# Tuning a helical minibinder against DinB

The starting design is a 63-residue helical minibinder, modelled with its first two helices lying across a patch of helix, loop and strand on its target, the damage-inducible protein DinB from Solitalea.

Target sequence: MKSHFQRLYEYENWANGRVINTLKQISNPPERSLLLLAHLLISQREWLHRIVKKTTTNKFWELYDLEQSESLYNQNSEEWRHFFLTIQEDDLNVPFHYQTSKGEQYDTPMFDILTHLINHSSYHRGQIIDSLKGVIEPLPITDFIVFSRNP

Starting binder: SARNRRIIEKVIDRMARQYAQGTPAERKNVLIRVKIHVDNSPLFLRVLEEKGYDYAALMKLLQ

This is the structural model for those sequences.
Amino acid sequence: MKSHFQRLYEYENWANGRVINTLKQISNPPERSLLLLAHLLISQREWLHRIVKKTTTNKFWELYDLEQSESLYNQNSEEWRHFFLTIQEDDLNVPFHYQTSKGEQYDTPMFDILTHLINHSSYHRGQIIDSLKGVIEPLPITDFIVFSRNP
Amino acid sequence: SARNRRIIEKVIDRMARQYAQGTPAERKNVLIRVKIHVDNSPLFLRVLEEKGYDYAALMKLLQ
Repeated sequence: MKSHFQRLYEYENWANGRVINTLKQISNPPERSLLLLAHLLISQREWLHRIVKKTTTNKFWELYDLEQSESLYNQNSEEWRHFFLTIQEDDLNVPFHYQTSKGEQYDTPMFDILTHLINHSSYHRGQIIDSLKGVIEPLPITDFIVFSRNP
Repeated sequence: SARNRRIIEKVIDRMARQYAQGTPAERKNVLIRVKIHVDNSPLFLRVLEEKGYDYAALMKLLQ
């Protein structure tokens, strides 16, 4: 049986893939839509790279074109898949030590970092879909419950 | 902090059992997970060494 977080990150790939496929149908996607998509995907990369000690940029807001965003989407999908093949369930309870930009230090279970990324992605995906109202029909459906019915 | 210490102790004990009983691939997986935790948790390293494990020696096994 797949872990709950592995299933949630499969949902992330499905939902972000649907957004990307919708944006591909638009000749001139709104800059706001592209900025929000890039931010969503950059955030996923930056947090994973902190955990596995790869190079980080700490620049969470950049304007990407759709090709750049799709490349990052594919990179994230592969790197997160490898992470979940490595990590076991009880590893997620071990504290992750980090410092905010203001110098505050925290010990946060990896479980909460992963939960944050799911919530953060859902928040920004909602903003992306809202930015597409009046631009394209139909809007992509990305609700988790829809994913759960089509395993 | 005491709760976090107990969590780490249980994880290390499970990793030790997995290593002792594991295939070469499973042993490598345990060492990779130890590295991830030590890199992100100073308390993990401290507890690992208090339990008698030599982190530097373990990381040489990944090379």

On the binder's first helix, N4 and I8 rest against the target's P95, while R14 forms a salt bridge with D90. On the second, R33 and H37 engage the target's D91, and N40 sits between I51 and the strand carrying F96 and H97. Throughout, residues numbered up to 44 are the binder's, and those from 50 upward are the target's.

All structures and outcomes here are computed predictions about the interface, not measurements. Each candidate makes two mutations in the parent sequence, the best design so far.

## The central helices

The first candidate changes V to Y at position 11 and N to F at position 40. V11 lies against the target's D90 and V94, and N40 hydrogen bonds with I51, K53 and H97. Compared with the parent sequence, this pair is predicted to reduce affinity sharply. No reliable bound arrangement emerges, perhaps because the rings need more room than these sites offer.

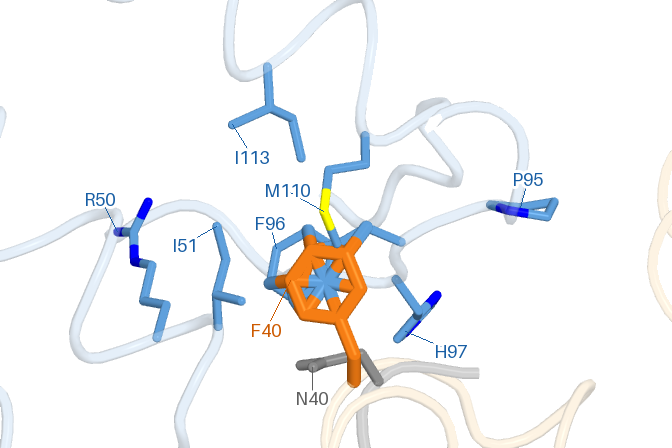
N to F at position 40, with the old side chain gray, the new one orange, and target residues including I51, F96 and H97 blue. Only one of the repeated predictions is pictured each time, with dashes for its possible hydrogen bonds; a bond that most other predictions lack is treated as absent in the text.

Next come Q to E at position 18 and H to F at position 37. Q18 hydrogen bonds to the target's Q88, and H37 to D91. For this variant, binding probably deteriorates a great deal. F37 reaches additional greasy neighbors, I87, F96 and M110, but both hydrogen bonds disappear, suggesting that the extra packing cannot replace them.

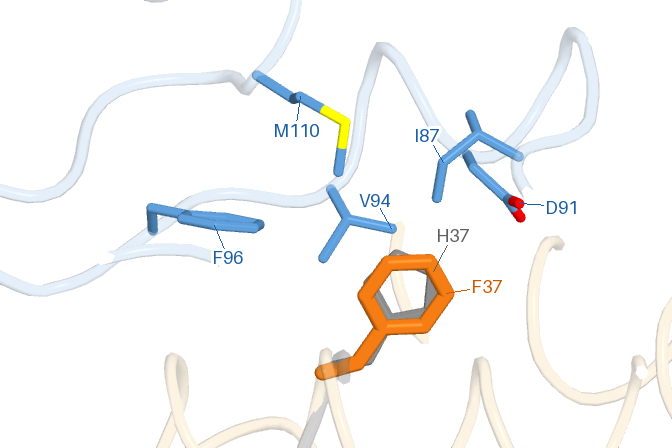
H to F at position 37, among target residues I87, D91, V94, F96 and M110.

R to E at position 17 and V to A at position 38 alter residues with no consistent target contact. The computed call on binding is neutral, and the parent sequence stays. Neither replacement engages the target, which likely explains the tolerance, although R33 gains packing against D91 and F44 loses it against V94.

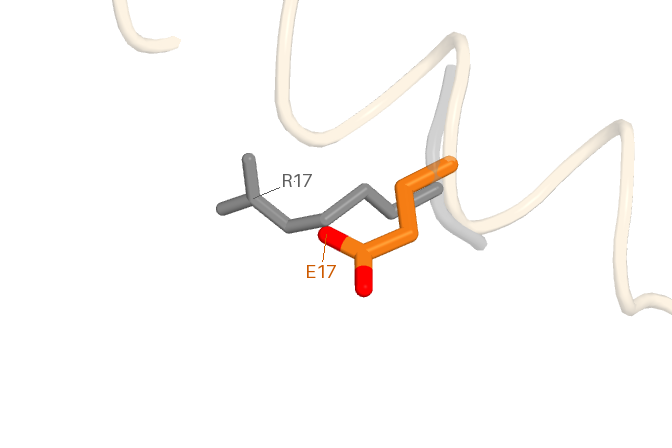
R to E at position 17, with no target residue near enough to draw.

I to P at position 8 comes with R to K at position 33. I8 touches the target's P95, while R33 lies along T86 and Q88 and pairs with D91. The expected effect on affinity is strongly detrimental. The binder cannot be placed with confidence. Proline may disrupt the first helix, and lysine keeps arginine's charge without its broad hydrogen-bonding tip.

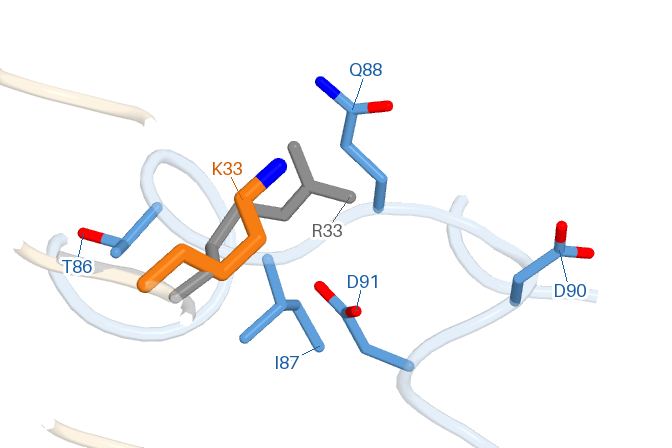
R to K at position 33, near target residues T86, Q88, D90 and D91.

## Along the target's strands

N to L at position 40 and S to I at position 41 replace the hydrogen-bonding asparagine and a loop serine that grazes the target's P95. The modelled interaction suffers badly. L40 only brushes V94, I41 finds no lasting partner, and neighboring contacts with K53 and H97 go. Without N40's bonds, this segment may lose its anchor.

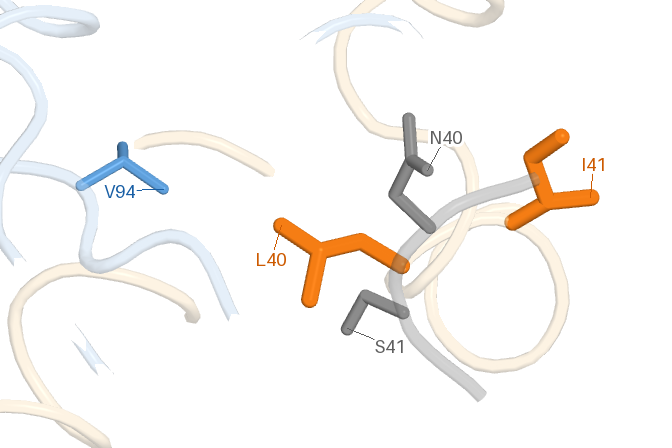
N to L at position 40 and S to I at position 41 near target V94, with the old binder overlaid on the new pose.

Another candidate pairs S to I at position 41 with N to W at position 4, where asparagine also touches the target's P95. According to the prediction, it binds better than the parent sequence, and both mutations carry forward. W4 spreads over P95, D107 and P109, and I41 meets P95, H97 and D107, though P42 leaves H97. The larger side chains plausibly cover more strand surface, but neither can take sole credit.

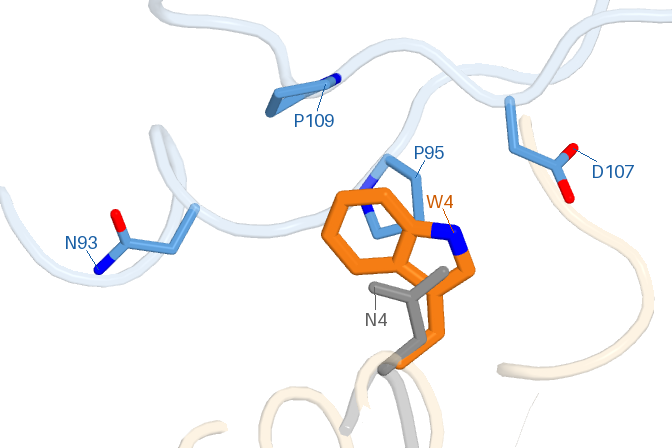
N to W at position 4, beside target residues N93, P95, D107 and P109.

In this new parent, I7 touches the target's N93, and I41 spans P95, H97 and D107. Changing I to L at position 7 and I to Y at position 41 is predicted to reduce affinity. L7 adds V94 and Y41 adds a hydrogen bond to D107, but W4 loses D107. Tyrosine may compete with tryptophan, though the contacts do not clearly explain the decline.

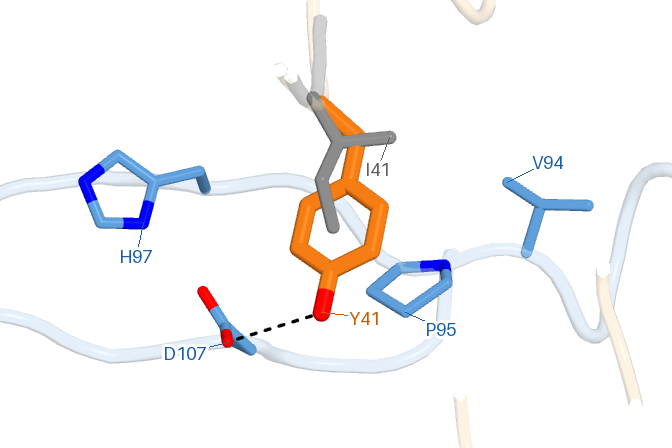
I to Y at position 41, with target residues V94, P95, H97 and D107.

I to H at position 32 replaces a residue skimming the target's T86, and N to M at position 40 replaces the partner of I51, K53, F96 and H97. Binding probably deteriorates severely. H32 remains peripheral, M40 merely grazes V94, and I41 slips off P95 and H97, again suggesting that N40 positions its neighbors.

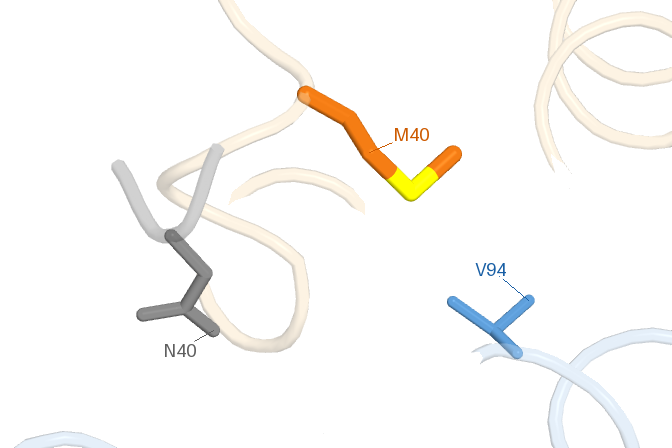
N to M at position 40 near target V94, with the old binder overlaid on the new pose.

## The first helix and its neighbors

W to A at position 4 is combined with Q to E at position 18. W4 covers the target's P95, D107 and P109, and Q18 bonds to Q88. The computed call is highly unfavorable. No dependable pose forms. Alanine gives up the ring's surface, and glutamate may be repelled by the nearby acids D90 and D91.

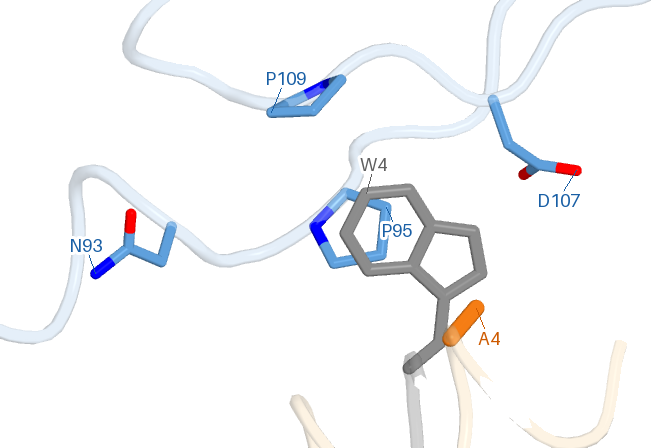
W to A at position 4, with target residues N93, P95, D107 and P109.

W to E at position 4 swaps the same ring, while H to M at position 37 changes a partner of the target's D91 and V94. The predicted effect on affinity is very detrimental. The binder's placement becomes uncertain. Glutamate seems a poor match for prolines and an aspartate, and methionine cannot reproduce histidine's hydrogen bond.

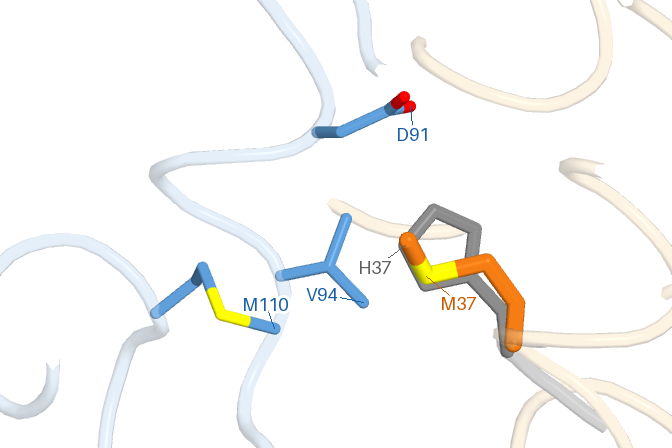
H to M at position 37, near target residues D91, V94 and M110.

I to M at position 8 and F to L at position 44 both concern the target's V94, which I8 now grazes and F44 rests against. The modelled interaction suffers greatly. M8 has no stable contact, and L44 hardly reaches V94. These small contact changes leave so large a drop unexplained.

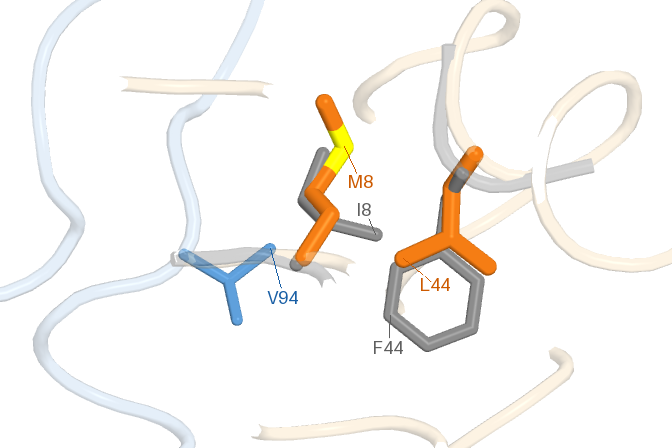
I to M at position 8 and F to L at position 44, around target V94.

W to K at position 4 and I to L at position 8 revisit the ring over the target's prolines and the light touch on V94. According to the prediction, this variant binds much worse than the parent sequence. K4 keeps P95 and bonds to D107's backbone but loses P109. The binder also shifts, and N40's bond to I51 breaks, so the cost may extend across the interface.

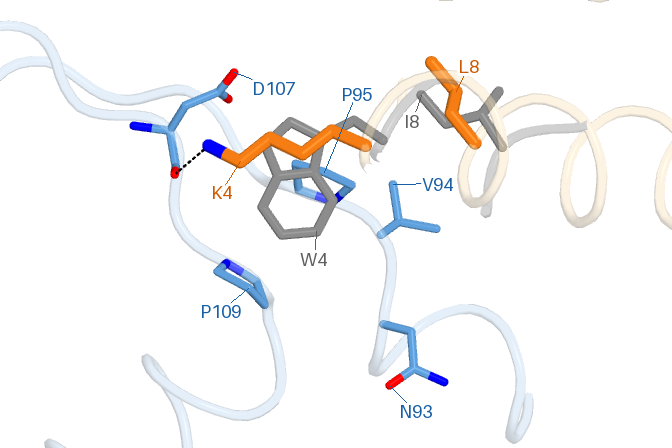
W to K at position 4 and I to L at position 8, with target residues including V94, P95, D107 and P109.

## Around the target's T86 to D91

Q18 hydrogen bonds to the target's Q88, and I32 just reaches T86. Changing Q to H at position 18 and I to L at position 32 is predicted to reduce affinity substantially. H18 loses Q88, L32 stays marginal, and I41 leaves H97. Histidine may lack the flexible reach that glutamine's bond requires.

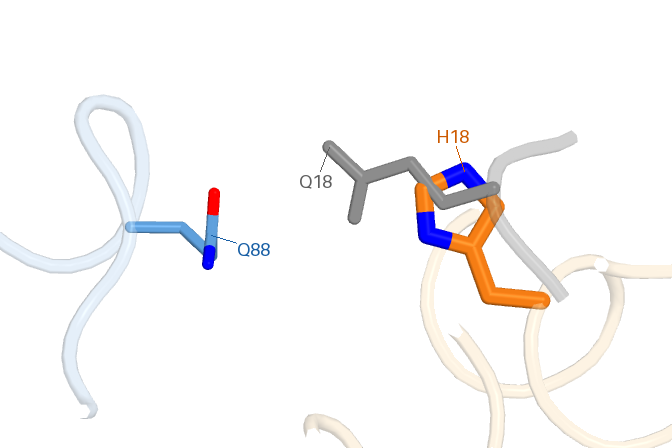
Q to H at position 18, beside target Q88.

R to E at position 33 and F to W at position 44 replace a salt-bridge partner of the target's D91 and the ring against V94. Binding probably deteriorates steeply. No convincing complex is found. Putting a negative charge beside D91 is a likely cause, though tryptophan's bulk could contribute.

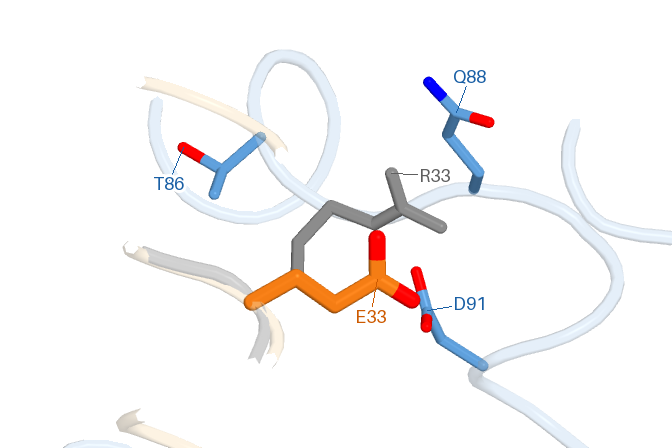
R to E at position 33 near target residues T86, Q88 and D91, with the variant overlaid on the parent's pose.

## The turn into the third helix

N to D at position 40 and I to A at position 41 alter the residue bonded to the target's I51, K53 and H97, and its neighbor over P95, H97 and D107. The computed call is unfavorable, though milder than for the earlier position 40 candidates. D40 keeps the packing and the H97 backbone bond and forms a salt bridge with K53, but cannot donate a hydrogen bond to I51. A41 retains only P95. Aspartate's similar shape probably limits the damage.

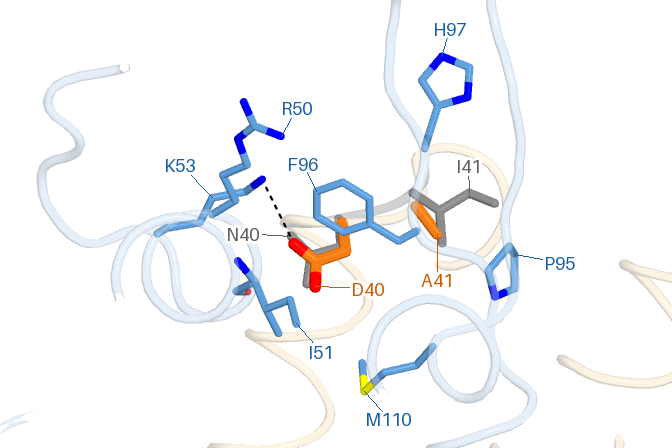
N to D at position 40 and I to A at position 41, with target residues including I51, K53, P95, F96 and H97.

D to G at position 39 comes with I to M at position 41. D39 leans on the target's K53, and I41 on P95, H97 and D107. The expected effect on affinity is beneficial, and this becomes the parent sequence. G39 hydrogen bonds to K53 through its backbone, M41 holds P95 and D107, and P42 regains H97. Glycine's backbone freedom and methionine's flexibility may together help the turn settle.

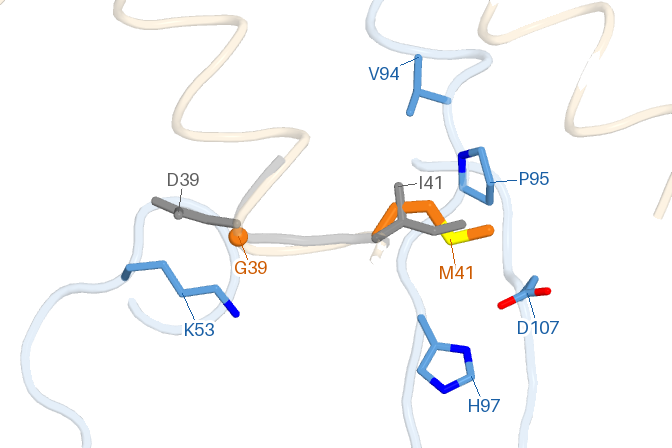
D to G at position 39 and I to M at position 41, with target residues K53, V94, P95, H97 and D107.

R to Y at position 14 and P to L at position 42 change the partners of the target's D90 and H97, respectively. The modelled interaction suffers heavily. There is no trustworthy pose to inspect, but tyrosine cannot make arginine's salt bridge, and proline may help shape the start of the third helix.

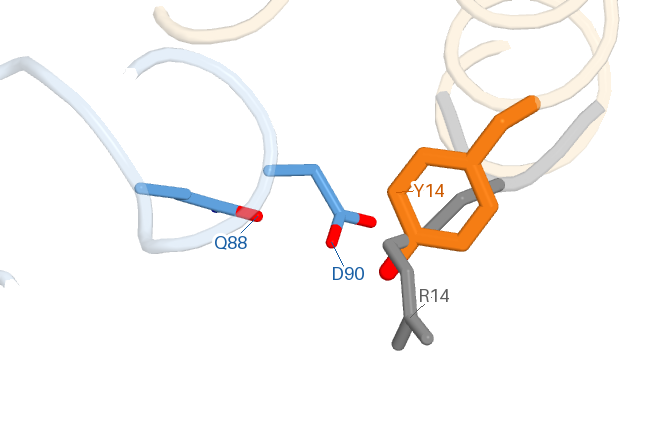
R to Y at position 14, near target residues Q88 and D90.

N to Q at position 40 lengthens the amide beside the target's I51 and F96, and F to Q at position 44 replaces the ring on V94. According to the prediction, this variant binds far worse than the parent sequence. Q44 bonds to P95's backbone, but Q40 only touches K53, G39 loses its bond, and W4 and M41 leave D107. The longer amide may simply not fit.

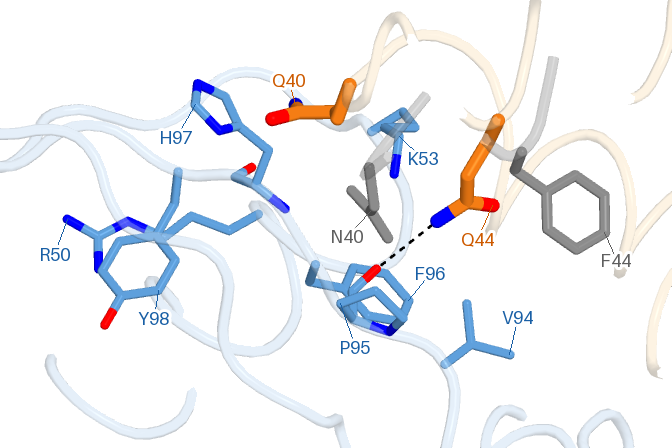
N to Q at position 40 and F to Q at position 44, with target residues including K53, V94, P95 and H97.

## What DinB wants from a binder

The best design carries N to W at position 4, D to G at position 39 and S to M at position 41. Its interface is modelled with confidence, and it is predicted to bind far better than the starting design.

Final binder: SARWRRIIEKVIDRMARQYAQGTPAERKNVLIRVKIHVGNMPLFLRVLEEKGYDYAALMKLLQ

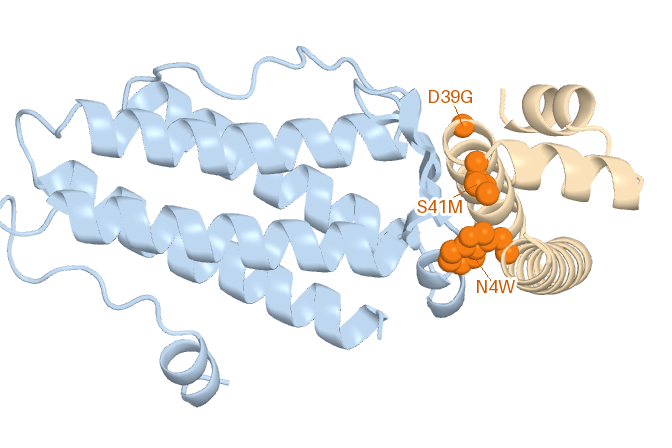
The whole final complex, with the target pale blue, the binder pale orange, and side chains that differ from the start as orange spheres.

Because mutations come in pairs, preferences at single positions are inferences. Over the target's strands, the predictions favor broad nonpolar coverage: tryptophan at binder position 4, methionine or isoleucine at 41, and V11 and F44 against the target's V94. At the turn, they favor glycine at 39 beside asparagine at 40, whose short amide bonds to the backbone of I51 as no tested replacement is seen to do.

Along the target's polar stretch, they favor positive R14 and R33 facing D90 and D91, with H37 and Q18 hydrogen bonding to D91 and Q88. They argue against acids near that stretch, small or charged residues at position 4, proline within the first helix, and trading well-placed hydrogen bonds for hydrophobic bulk.